The target is a thioredoxin domain-containing protein from Paraglaciecola.

Target sequence: MKSLFLALLVIVSVSCNSTEQPIAKSEPFTGVISASQLIAEYPQFRAAYEQYQPSSEEMAAVKSLSGKSLIVLFGTWCHDSEREVPRLLKLLDLSGVELQSLSLHGVNYNKQEPNDLHQQYVLKYSPTIILLQGENELGRIVEKPVASLGEDLAGFVAE

Starting binder: NLAEEINQEFQQAKGFEELLEVYREALRIQIAQHDPQLRKLFKQLRRKLQRERAEQEYQEYQQNDHHHDHDDDDHHHYYQQLRQQLQQ

Structure prediction before any mutation:
């Protein structure tokens, strides 16, 4: 009886944490998604959102986006998107800048989505963050900014 | 004038971090003043920053002996293209 109890303890320790390895990625989300849904349903995006603290300089720069629009094409499978998209959302929320519109569009591994925005904007790489004045594209960030999201986007307005 | 001062700082900048500080200074001025003389220089600063970023990312990928996934290959392909486009 007591030897069997010790054998059960060994069996429990052999059921090691190797079966608890990282969760395999699900299929890419494709189509329109709200910022609140993205943060609520994608833990890696939520963690990056909660962690990001933009500088006062980036916060000041992003105010120049007032009245502009942002179109974000990204992959839920993409490491650069998991970093940059939630950072953009946090920056916009904290700054309170009033955009004309913000839209988020998930794409598959081939950079395609149901509304053909990938063809309209010639999407090649994830993420792509497109700044517009009305229908006119002022510039885009591809993969990651050179300075910061707010400063790079403000640079397109300043050009 | 300010555009000449920024241009001298641009020519003296050594590496990505110094160039980035020149870019940030030019950005602050351009947001406040929208100076036409600085506009062309500002575009040149951004182009050079993008070129140096693309070179860094390209070399980091070349030195990585680990197996790369699809996302890493897309990242590399972008900076390889950008590096080639900016070397005219």
């Amino acid at each position: 009886m007591k030897s069997l109890f010790l054998a059960l303890l060994v069996i429990v320790s052999v059921s090691c944490n190797s079966t608890e390895q990282p969760i395999a990625k699900s299929e890419p989300f494709t189509g329109v998604i709200s910022a609140s849904q993205l943060i609520a349903e994608y833990p890696q995006f939520r963690a990056a959102y909660e962690q990001y603290q933009p500088s006062s300089e980036e916060m000041a720069a992003v105010k120049s986006l007032s009245g502009k629009s942002l179109i974000v094409l990204f992959g839920t499978w993409c490491h650069d998107s998991e970093r940059e998209v939630p950072r953009l959302l946090k920056l916009l929320d904290l700054s309170g800048v009033e955009l004309q519109s913000l839209s988020l569009h998930g794409v598959n591994y081939n950079k395609q989505e149901p509304n053909d925005l990938h063809q309209q904007y010639v999407l090649k790489y994830s993420p792509t963050i497109i700044l517009l004045q009305g229908e006119n594209e002022l510039g885009r960030i591809v993969e990651k900014p050179v300075a910061s999201l707010g400063e790079d986007l403000a640079g397109f307005v300043a050009e | 004038n300010l555009a000449e001062e920024i241009n001298q700082e641009f020519q003296q900048a050594k590496g990505f971090e110094e160039l980035l500080e020149v870019y940030r200074e030019a950005l602050r001025i351009q947001i406040a003043q929208h100076d036409p003389q600085l506009r062309k220089l500002f575009k040149q600063l951004r182009r050079k920053l993008q070129r140096e970023r693309a070179e860094q990312e390209y070399q980091e990928y070349q030195q990585n002996d680990h197996h790369h996934d699809h996302d890493d290959d897309d990242h590399h392909h972008y900076y390889q293209q950008l590096r080639q486009q900016l070397q005219q």

All structures and binding effects here are computed, not measured, and may be mistaken.

What do binder mutations L27->F, F42->L and L49->I do, where the old side chains touch target E151/A154, G155/E159 and V146, respectively? The set is predicted to be strongly deleterious. F27 spreads across target A61, A154, G155 and A158, while L42 only grazes E159. The ring may crowd its neighbors, since binder I31 loses target A61.

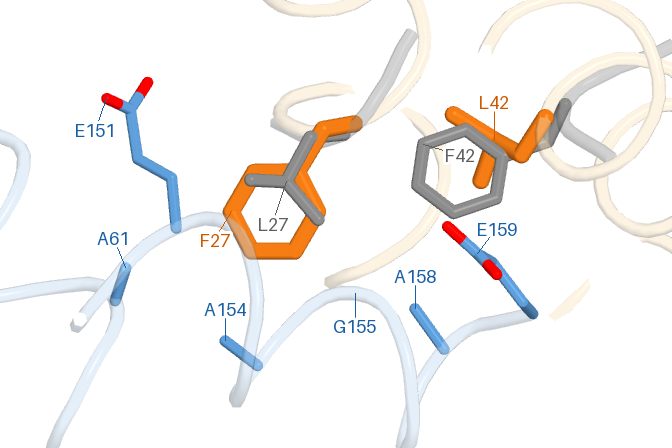
L27->F and F42->L near target A154, G155 and E159, with old side chains gray, new ones orange and target residues blue. Each close-up shows one of several predicted models, with close polar atoms joined by dashes; the text counts only contacts that most of the models share.

How about H34->Y, K43->E, R46->K and H77->F, where H34 skims target A158, K43 touches E159, R46 pairs with D152 and H77 hydrogen-bonds to Y125? This is a much poorer predicted binder. K46 switches to target E159, F77 cannot hydrogen-bond, and E43 sits beside E159, probably repelling it.

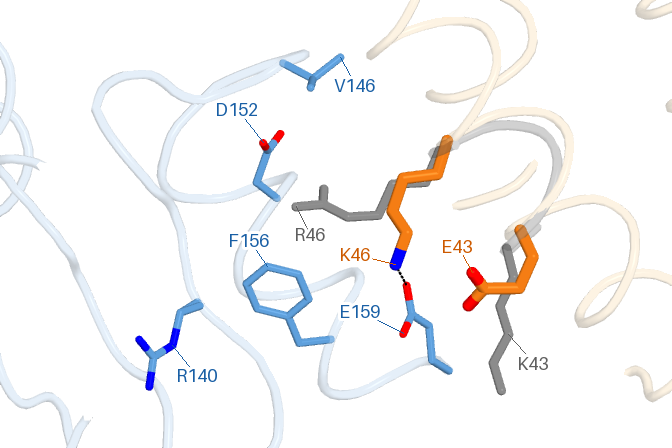
R46->K and K43->E near target D152, F156 and E159.

What follows from Q50->L, R53->Q and Q81->E, when Q50 rests on target V146, R53 adjoins K144 and Q81 hydrogen-bonds to Y125? The combination is predicted to be beneficial and becomes the incumbent. L50 offers target V146 a nonpolar partner, Q53 removes a positive charge beside K144 while still bonding to the P145 backbone, and E81 adds a salt bridge with K124. Any of these could contribute.

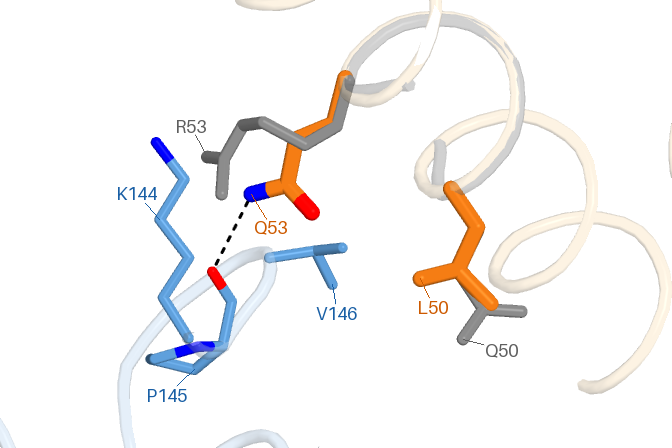
R53->Q and Q50->L beside target K144, P145 and V146.

What happens with R46->L, D74->H, Y78->H and Y79->H, given that R46 and D74 pair with target D152 and K111, and the tyrosines cover Y125 and V142 through K144? Predicted binding is far poorer than the incumbent's. Both salt bridges disappear, H78 loses target V142 and H79 disengages. Reduced aromatic coverage may be part of the cost.

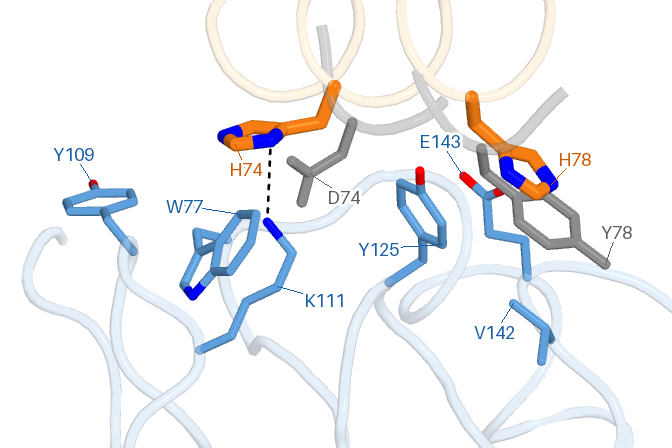
Y78->H and D74->H near target K111, Y125, V142 and E143.

And F42->L, R46->H, E55->D and D74->H, where F42 touches target G155/E159, R46 and D74 pair with D152 and K111, and E55 has no steady partner? The trial is predicted to be neutral, so the incumbent stays. L42, H46 and H74 rest against target A158, F156 and Y125, respectively. The two lost salt bridges appear dispensable in this combination.

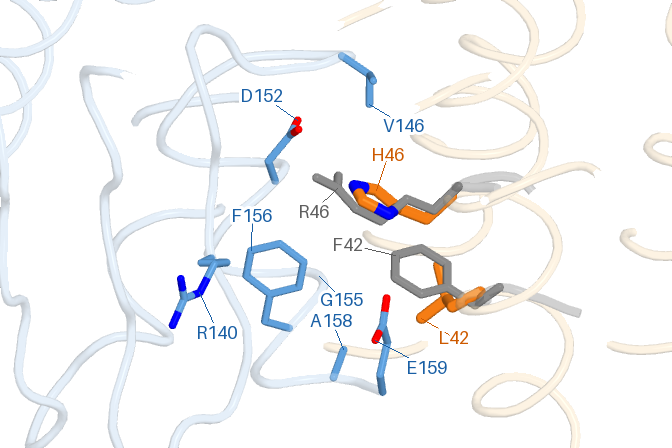
R46->H and F42->L near target D152, F156 and A158.

How do L27->F, H70->N and Y78->Q fare, replacing residues that lie on target E151/A154, Y109 and Y125/V142/E143, respectively? They give a poorer predicted binder. F27 again spreads toward target A61, N70 detaches and Q78 loses V142. Binder Y79 also lets go, suggesting that Y78's ring supports the neighboring contacts.

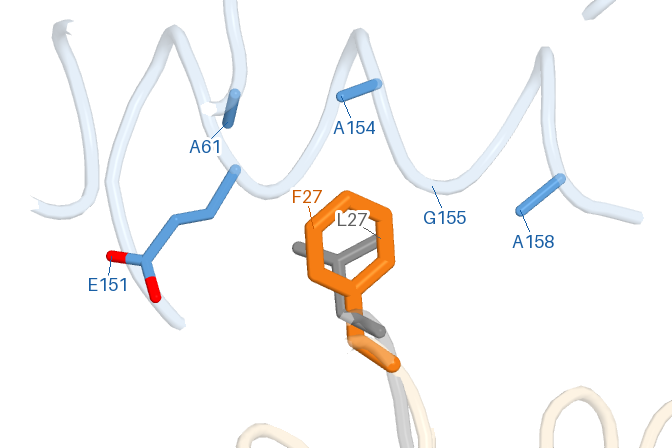
L27->F near target A61, E151, A154 and A158.

What about L20->K, R24->H, E57->Q and H77->F, with L20 on target A147, R24 and E57 paired with E151 and K144, and H77 now just brushing Y125? Together they are predicted to be deleterious. H24 retains a hydrogen bond to target E151, but both salt bridges go. K20 also brings charge to nonpolar V146 and A147, a likely mismatch.

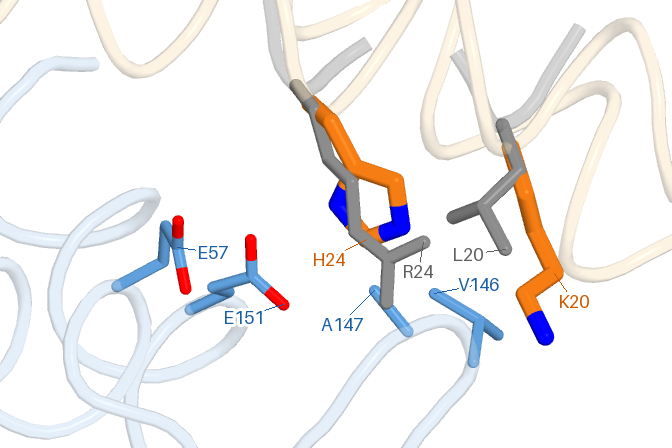
R24->H and L20->K near target V146, A147 and E151.

What comes of L20->I, R24->N, D74->I and Y79->D, whose original residues meet target A147, E151, K111 and E143/K144, respectively? The prediction is strongly deleterious. The binder shifts, I20 and N24 make only glancing contact, and I74 and D79 make no steady contact. Weakening two separate patches probably unsettles the pose.

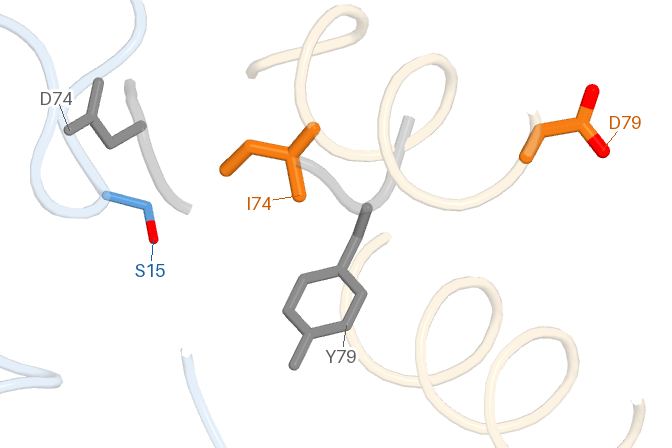
D74->I and Y79->D, with target S15 drawn and the old binder laid onto the new pose.

What do I31->L, F42->L, H76->F and H77->R bring, where I31 touches target A61, F42 touches G155/E159, H76 is free and H77 brushes Y125? The result is a better predicted binder, and all four carry forward in the new incumbent. L31 moves onto target A158 and binder E81 settles against Y125, while L42, F76 and R77 touch little or nothing. These modest changes do not clearly explain the gain.

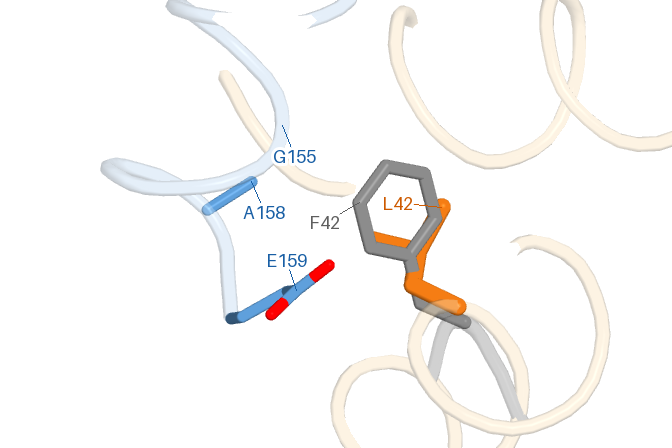
F42->L near target G155, A158 and E159.

How does the incumbent respond to K43->R, E57->L, D74->H and E81->Q, when K43 touches target E159 and the three acids pair with K144, K111 and K124? The mutations are predicted to be deleterious. R43 keeps its contact and H74 lies against target K111 and Y125, but all three salt bridges vanish. As D74->H was tolerated earlier, losing the other acids seems the likelier cause.

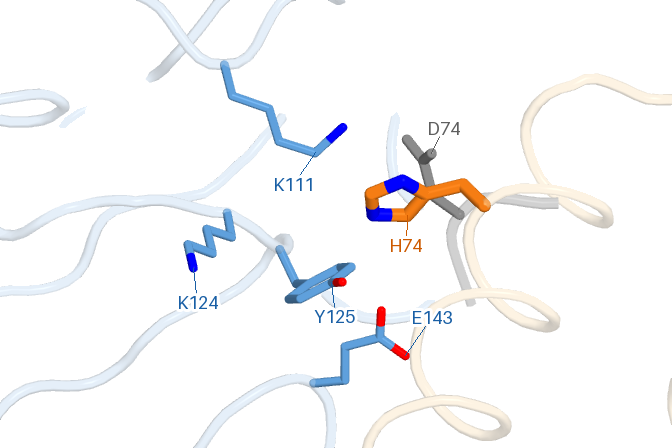
D74->H near target K111, K124 and Y125.

What of R39->Q, K43->S, E57->A and Y78->W, with R39 and K43 on target E159, E57 paired with K144, and Y78 on Y125/V142/E143? A poorer predicted binder results. Q39 bonds to the backbone of target E159 and W78 keeps the tyrosine's partners, but S43 nearly loses contact and A57 and Y79 disengage. Leaving target K144 without its acid may contribute.

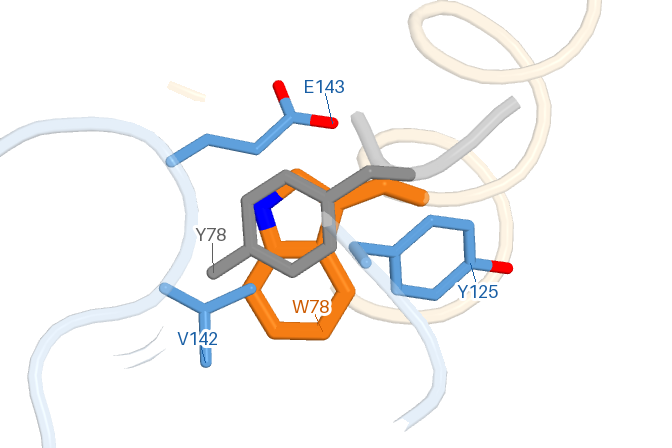
Y78->W against target Y125, V142 and E143.

Where do L42->Y, L50->I, D74->N and H75->F lead, given that L42 grazes target A158/E159, L50 touches V146, D74 pairs with K111 and H75 hydrogen-bonds to D80 and E143? This set is predicted to be deleterious. N74 hydrogen-bonds to target K111, S126 and E143, and Y42 reaches G155. However, F75 cannot bond to the two acids and Y79 detaches, which may outweigh those gains.

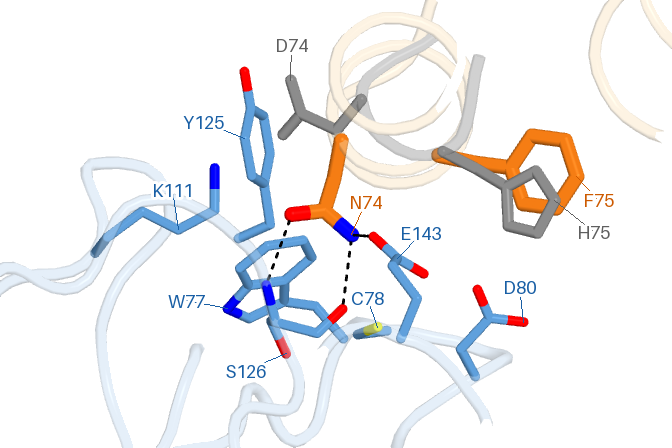
D74->N and H75->F near target D80, K111, S126 and E143.

What is the effect of L49->F, D74->N and R77->Q, where the old residues touch target V146, pair with K111 and skim Y125, respectively? The design is a poorer predicted binder. N74 forms the same hydrogen bonds, Q77 rests on target Y125 and F49 stays on V146. Binder Q53 loses V146, perhaps displaced by the ring, though the contacts leave the cause unclear.

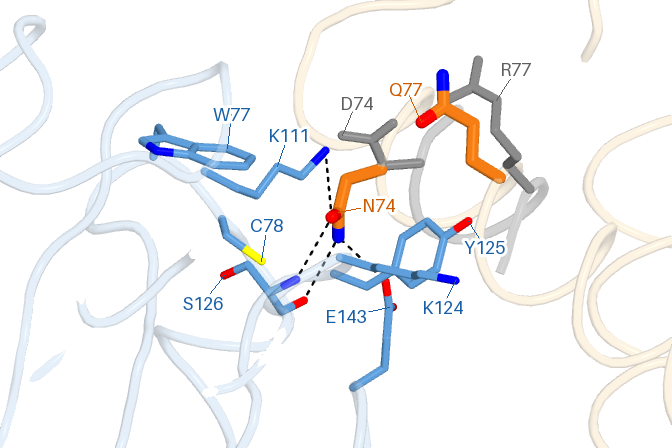
D74->N and R77->Q near target K111, Y125, S126 and E143.

How do R24->D, Q53->E and D71->I perform, when R24 pairs with target E151, Q53 bonds to the P145 backbone and D71 lies along W77 to H79? They are predicted to be strongly deleterious. E53 gains a salt bridge with target K144 but loses the backbone bond. D24 probably repels target E151, and I71 gives up the hydrogen bonds to H79.

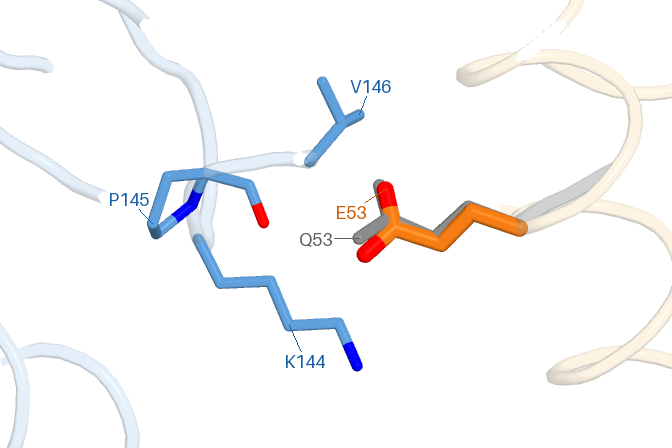
Q53->E beside target K144, P145 and V146.

What happens when L20->A, L49->M and L50->N replace the leucines on target V146 and A147? The outcome is a much poorer predicted binder. M49 holds on to target V146, but A20 hardly reaches it and N50 detaches. The pose shifts and binder R24 leaves target E151, suggesting that this nonpolar cluster positions the helices.

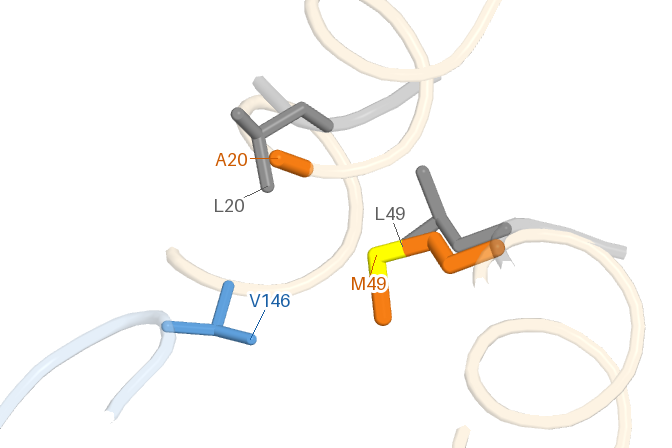
L20->A and L49->M near target V146, with the old binder laid onto the new pose.

And L27->V, L31->F and D69->M, where L27 touches target E151/A154, L31 touches A158 and D69 skims H79? The predicted effect is neutral, leaving the incumbent in place. V27 moves to target G155, F31 covers S64, A154, V157 and A158, and M69 has no steady partner. The larger residue at 31 may compensate for the smaller one at 27.

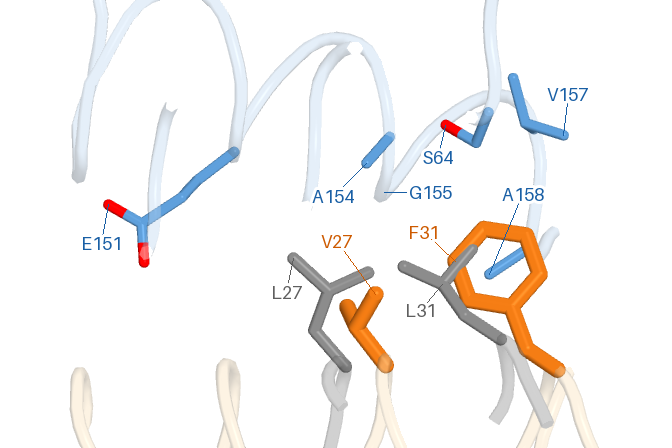
L31->F and L27->V near target S64, A154, G155 and A158.

The best design overall, a far better predicted binder than the start, carries I31->L, F42->L, Q50->L, R53->Q, H76->F, H77->R and Q81->E: NLAEEINQEFQQAKGFEELLEVYREALRIQLAQHDPQLRKLLKQLRRKLLREQAEQEYQEYQQNDHHHDHDDDDHFRYYQELRQQLQQ

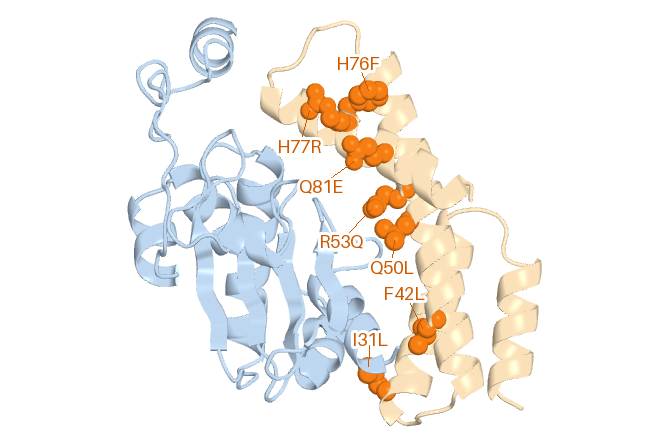
The final complex, with target pale blue, binder pale orange and mutated side chains as orange spheres.

What does this target want from a binder? Mutations always come in groups here, so individual preferences are inferences. The predictions favor leucines at binder positions 20, 49 and 50 around target V146 and A147, and nonpolar residues at 27 and 31 against A154 and A158. Binder Y78 and Y79 supply aromatic cover over target Y125 and V142 through K144.

Around these, the predictions favor complementary charge: binder R24 opposite target E151, E57 opposite K144 and E81 opposite K124. Hydrogen bonds run from binder Q53 to the target's P145 backbone, from D71 to H79, and from H75 to D80 and E143. The salt bridges of binder R46 and D74 look more negotiable.

The predictions argue against acids at binder positions 24 and 43, phenylalanine at 27, small or polar replacements in the leucine cluster, and nonpolar residues at 71 and 75. Added contacts alone do not ensure better predicted binding.